The starting design is a 73-residue minibinder against a JAB domain-containing protein from Bacteroidales.

Target sequence: MGRKYKQRQRKKHCLDRGETHQWRCNRTSTIDYKQLKVEIKESALQKLQKVRQTNGSEVGGVFTGSEIGTDNYRIGKISDPCIVFNSSSKYGCTRDATLANIFIQQDYETSNHSRYYLGEWHTHPEENPTPSLTDIASIRDVYSKSDLVINGVFLIIIGIKSNYYGYYDGENLHKIDVVLC

Starting design: MEAILVIEGVSAEEALRLLRRYLPGIEMTAKDSSGRAIVFVPIRSDEDNRRLREALRRLREEGYKVIVINPFL

Predicted starting complex, target first:
């Protein structure tokens, strides 16, 4: 029998089996982002500062990290920009999937299989960035089109004075706090 | 392009047998790593990608823990 699990299966309710039944997904139905704890390695934070640009068009890339406890993540490594050539504008850039996959695979190996894809980063020219409608649409697209290790996608927007940190849970993008470890 | 899969709790040989059930005709390789199988699946078309996604769905329904390392296929 085909219950209407399609909506739940695609987002957060893995209570049954695919187009099939309850048990196809090991994820809980909804992650309470208030329980989510995220830390960042000093080297990763320093890399975010190095890729920050004050000039011209947006650039972006991906980052990896580890689950270090229940709903507890550590951001471990930030890629160099991995954008499609000539895709940058003041409204965004297109992330190159091939370059991103290469970084993610390489980091999986060099981390002794401990780090996985966690999310996307990009730059904003303002001091204290917030996500645009385009940013939200892009992160939603990543979530829907990717086979993810975690039950969501993290977002880092690098500004001049501060960074925005967010977590997309499959329904909404939530602002989160990230602490240095 | 290749998809990199990690299947927990099986040998490389077992992983290949499982995936060949759903991906006949695709030349895959695998290696053992610390009680997991790492499988390399060539993806040369949108159809290959669709077949892989269905294979993953079916294996996950059977209770296998399958992780995709390179998520943007």

All structures and binding outcomes here are computed, and none has been measured.

The binder's C-terminal loop lies against a target helix, with binder P71 and F72 meeting target I104 and Y117. Binder I4 and V6, on the first strand, rest on target Q105 and Y108, while binder R60 forms a salt bridge with target D147. Each round makes substitutions in the incumbent, the best binder so far.

## Round 1: S33T/A37E/P71R

Binder S33 hydrogen-bonds to target H113, and A37 has no steady contact. Besides its packing, P71 shares a backbone hydrogen bond with target D147. How would affinity compare after S33T/A37E/P71R?

Result: Predicted affinity is far lower, and no reliable pose emerges. Replacing a rigid proline with a long, charged arginine may disrupt the loop, though the other substitutions could contribute.

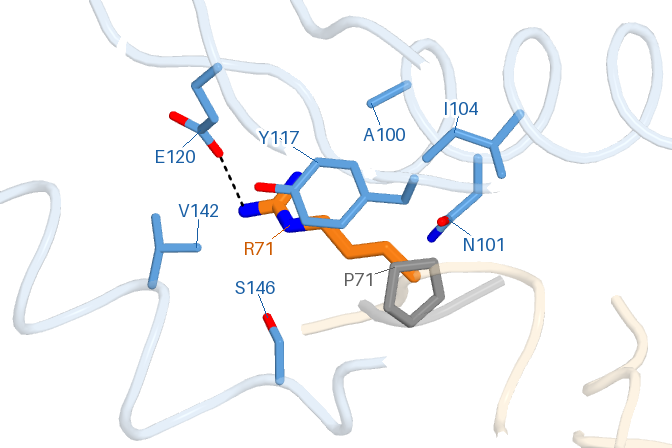
P71R near target I104 and Y117, with the old side chain gray, the new one orange and target residues blue. These views use one predicted model apiece and draw its polar contacts as dashes; the description keeps to bonds found in a majority of the models.

## Round 2: S33W/R53D/F72H

Binder F72 fills a patch including target V62, A100, I104 and Y117. S33 bonds to target H113, and R53, on the binder's second helix, grazes target K145. How does binding compare following S33W/R53D/F72H?

Result: The variant is predicted to bind far worse and cannot be placed with confidence. Polar histidine may suit this largely hydrophobic patch poorly, but its effect is not isolated.

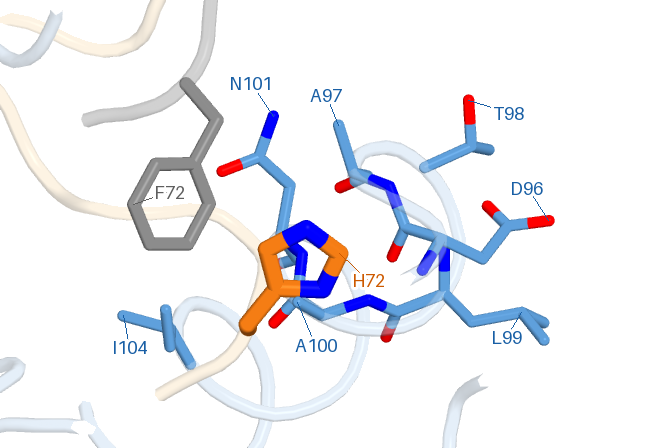
F72H, laid onto the earlier pose, near target A100, N101 and I104.

## Round 3: V68Q/F72L/L73T

Binder F72 occupies that same patch, V68 on the fourth strand rests against target D147, and L73 brushes target N101. Is V68Q/F72L/L73T favourable?

Result: Yes, it is predicted to be favourable, and this becomes the incumbent. L72 retains target R95, I104 and Y117 and the backbone bond to target N101, while Q68 and T73 make only light contact. The pose shifts, loosening binder I4 and S33 but letting N49 and R53 bond to the target backbone at K145 and S144, respectively. A smaller hydrophobe at 72 may permit this reseating, although the three substitutions share the credit.

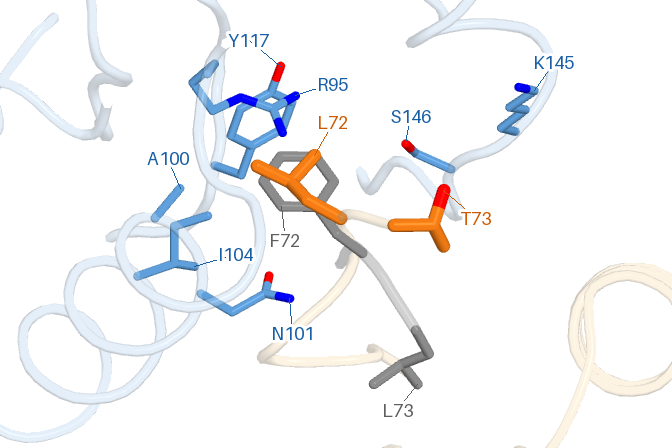
F72L/L73T near target R95, I104, Y117 and K145.

## Round 4: I4L/R36K/G63S

Binder I4 now scarcely reaches target Q105. R36, on the third strand, lies against and bonds to target H113, and loop residue G63 has no steady partner. What would I4L/R36K/G63S do to affinity?

Result: Computed affinity is higher, and all three substitutions carry forward. L4 packs against target Q105, K36 only skims target Y108 and H113, and S63 stays unengaged. In the shifted pose, R53 adds a bond to the backbone of target K145, and P71 trades target I104 for L148. Leucine's reach may help.

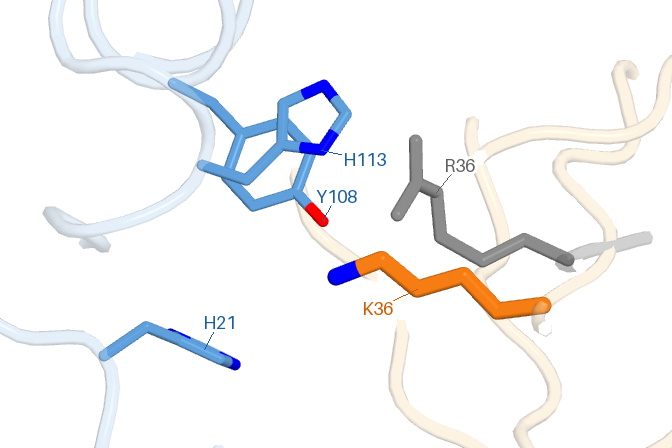
R36K near target Y108 and H113.

## Round 5: E8K/I38L/L72E

Binder E8 touches target C25, I38 grazes target H113, and L72 sits against target R95, I104 and Y117. How does the binder fare following E8K/I38L/L72E?

Result: Modelled binding is far worse. The binder adopts a different pose, with salt bridges from K8 to target D147 and from E72 to target R74, and L38 out of contact. The cost of burying a carboxylate may drive the loop from its patch.

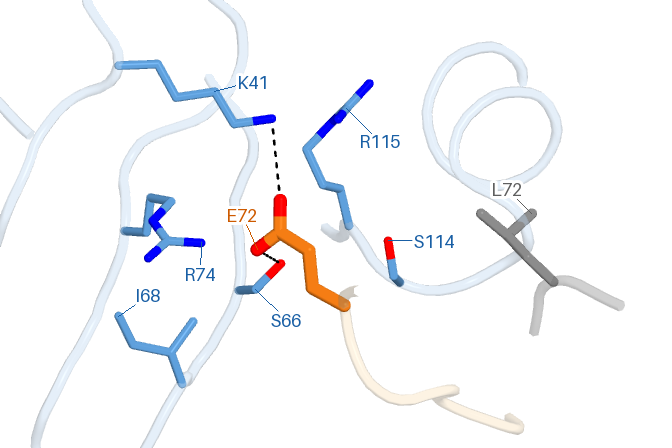
L72E near target S66, R74 and S114, with the old binder laid onto the new pose.

## Round 6: S33D/Q68V/L72R

Binder S33 lightly touches target H113, Q68 brushes target D147 and V149, and L72 covers target I104 and Y117. Does S33D/Q68V/L72R favour binding?

Result: No, the prediction is strongly unfavourable. V68 packs against target D147, and D33 remains peripheral. R72 forms a salt bridge with target E120 but approaches the positive target R95, so repulsion and charge burial may outweigh the new pairing.

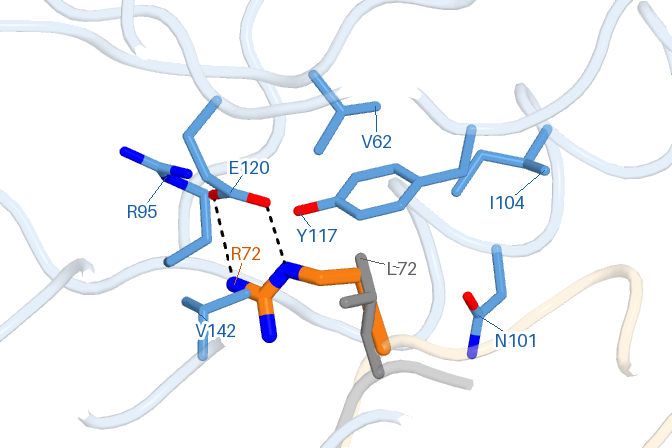
L72R near target R95, Y117 and E120.

## Round 7: V6W/K36H/P71H

Binder V6 rests on target Y108, K36 skims target Y108 and H113, and P71 meets target Y117 and L148. Where would V6W/K36H/P71H leave affinity?

Result: Expected affinity is far lower. W6 reaches more of the target and H36 bonds to target Y108, but H71 leaves proline's partners for target D147. The pose shifts, and binder R53 exchanges its backbone bonds for a salt bridge to target D147. The larger rings may displace more useful contacts than they add.

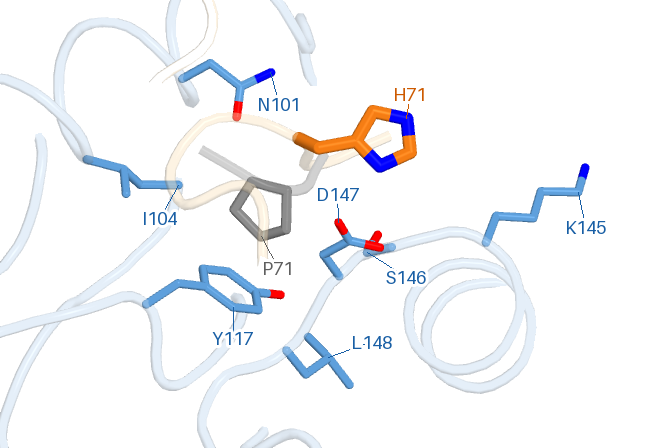
P71H near target Y117, D147 and L148.

## Round 8: L4I/I67V

Binder L4 packs against target Q105, and I67, on the fourth strand, against target C25 and V149. How does binding compare following L4I/I67V?

Result: The variant is predicted to bind far worse. The pose shifts, I4 hardly reaches target Q105, and V67 meets target Y116 and V149. Both substitutions are conservative, which suggests that side-chain shape matters at one or both sites.

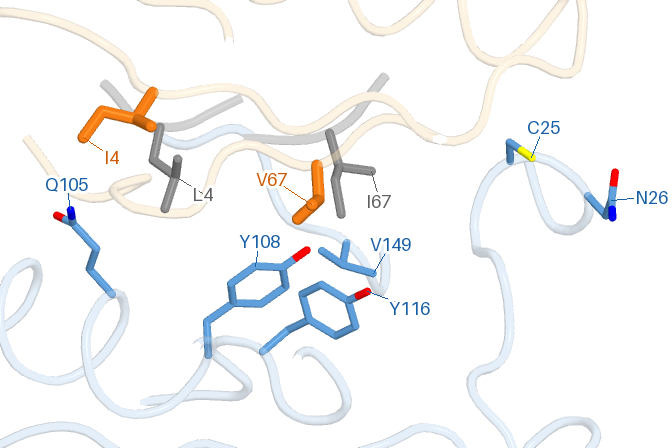
L4I/I67V near target C25, Q105, Y116 and V149.

## Round 9: K65A/I69M

Binder K65 touches target C25, and loop residue I69 lies on target Y108. Is K65A/I69M a favourable change?

Result: No, it is computed to be strongly unfavourable. M69 keeps target Y108, but A65 loses contact, and a shift moves P71 from target Y117 and L148 to D147. Lost packing at binder 65 and 71 may explain the drop.

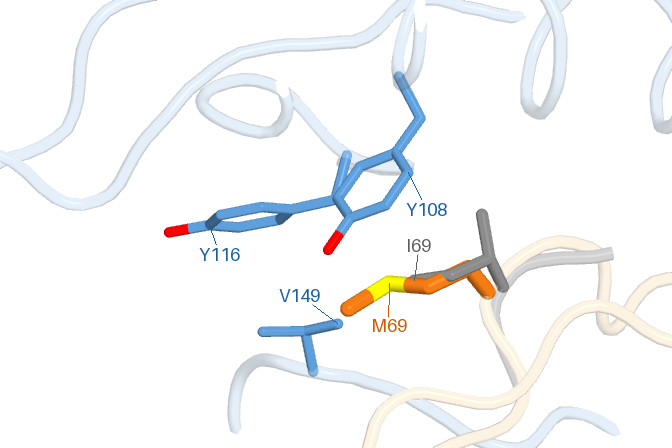
I69M near target Y108, Y116 and V149, with the old binder laid onto the new pose.

## Round 10: S33Y/L72S

Binder S33 grazes target H113, while L72 contacts target R95, I104 and Y117. How would affinity respond to S33Y/L72S?

Result: Predicted affinity is far lower, with no dependable pose. Serine probably offers too little nonpolar surface for the patch, though the bulky tyrosine could also interfere.

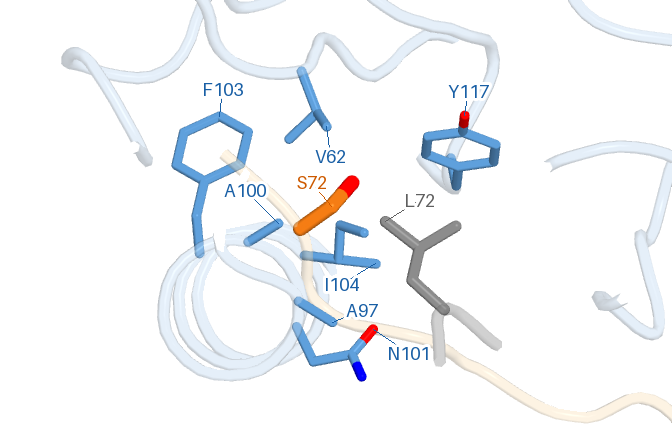
L72S, laid onto the earlier pose, near target A100, I104 and Y117.

## Round 11: I69L/N70L/L72S

Along the binder loop, I69 meets target Y108, N70 meets target N101, and L72 fills its patch. How does the binder compare following I69L/N70L/L72S?

Result: Modelled binding is worse. In a shifted pose, L69 keeps target Y108, L70 covers target N101 and I104, and S72 turns to target K145 and S146. L70 may partly replace the lost hydrophobic packing, which would fit a smaller setback than in round 10.

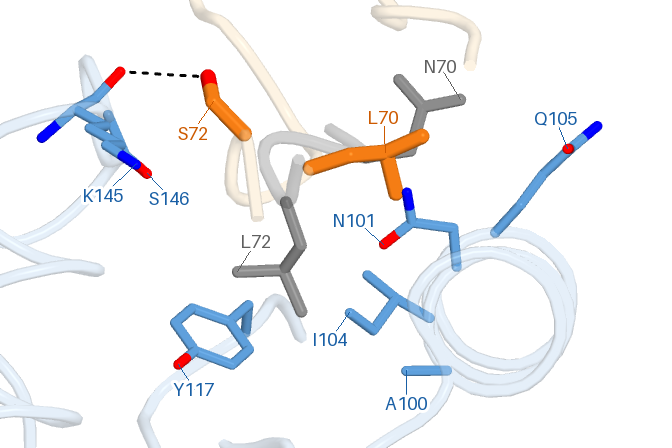
N70L/L72S near target N101, I104, K145 and S146.

## Round 12: V6L/R53S/I69L

Binder V6 and I69 both rest on target Y108, and R53 bonds to the backbone of target S144 and K145. Would V6L/R53S/I69L be favourable?

Result: No, it is predicted to be highly unfavourable. L69 stays on target Y108, but L6 only brushes it and S53 has no steady contact. Serine is probably too short to replace arginine's bonds, and looser packing at 6 may add to the loss.

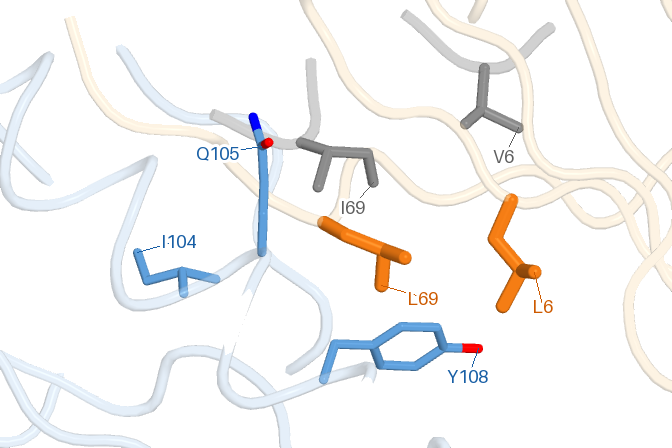
V6L/I69L near target I104, Q105 and Y108.

## Round 13: L4F/K65A/N70G

Binder L4, K65 and N70 lie against target Q105, C25 and N101, respectively. How would affinity compare with L4F/K65A/N70G in place?

Result: Computed affinity is far lower. F4 adds target Y108, but A65 disengages and G70 makes only glancing contacts. The shifted pose also costs R53 its bond to target K145. Trimming two contacting side chains may cost more than the ring supplies.

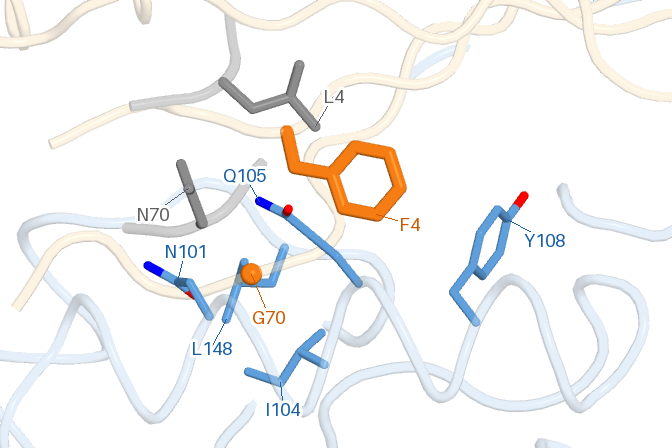
L4F/N70G near target N101, Q105 and Y108.

## Round 14: L4S/K36F/R53E

Binder L4 rests on target Q105, K36 skims target Y108 and H113, and R53 bonds to target S144 and K145. How does binding fare following L4S/K36F/R53E?

Result: It is expected to be far worse, and no pose is trustworthy. Glutamate cannot donate hydrogen bonds to backbone carbonyls as arginine does, a plausible cause alongside the smaller side chain at 4.

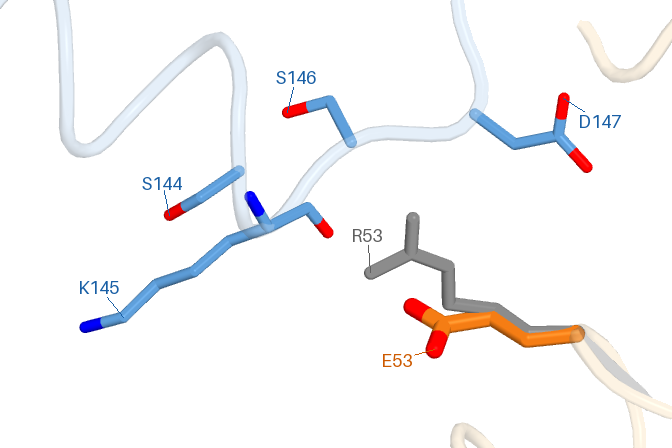
R53E, laid onto the earlier pose, near target S144, K145 and D147.

## Round 15: Q68V/I69L

Binder Q68 lightly touches target D147 and V149, and I69 lies on target Y108. Is Q68V/I69L favourable?

Result: Yes, the prediction is favourable, and this becomes the incumbent. V68 packs against target D147, and L69 keeps target Y108. The pose shifts, adding a salt bridge from binder K31 to target E109 and a hydrogen bond from S33 to target H113, while L72 gives up target R95 and its bond to target N101. The gain may come from this reseating. Both substitutions appeared in losing rounds, where their companions may have been responsible.

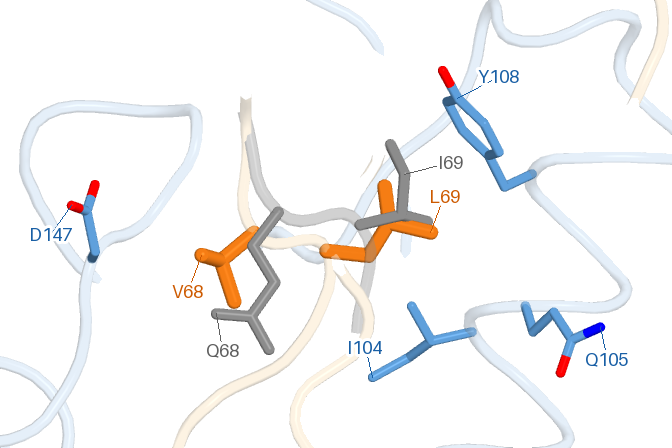
Q68V/I69L near target Y108 and D147.

## What this target wants

The best design, predicted to bind far better than the start, carries I4L/R36K/G63S/I69L/F72L/L73T, with position 68 back at valine.

Final design: MEALLVIEGVSAEEALRLLRRYLPGIEMTAKDSSGKAIVFVPIRSDEDNRRLREALRRLREESYKVIVLNPLT

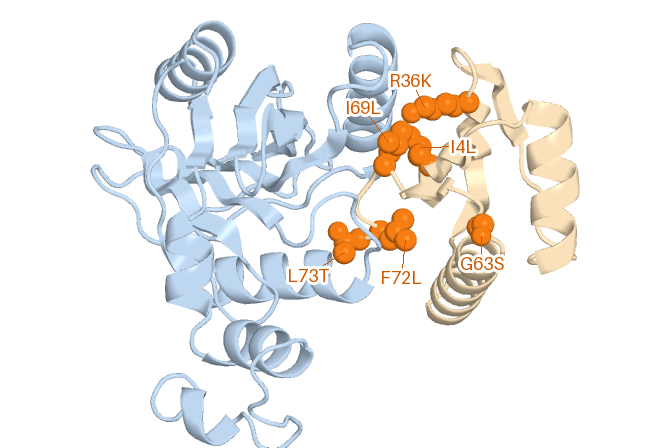
The final complex, with the target pale blue, the binder pale orange and side chains that differ from the start as orange spheres.

The predictions favour a largely hydrophobic stretch from binder 67 to 72: I67 on target V149, V68 on target D147, L69 on target Y108 and P71 on target Y117. Leucine is favoured at 72, where it ends up against target S146. Polar N70 and T73 add hydrogen bonds to target N101 and R95, respectively.

Around this stretch, they favour aliphatic L4 and V6 against the target helix, a long hydrogen-bond donor, R53, for the target backbone at S144 to S146, and positive K31 and R60 opposite target E109 and D147.

They disfavour variants that put polar or charged residues at 72, replace P71 or R53, enlarge V6 or trim K65. These substitutions all came in combinations, so each preference remains an inference.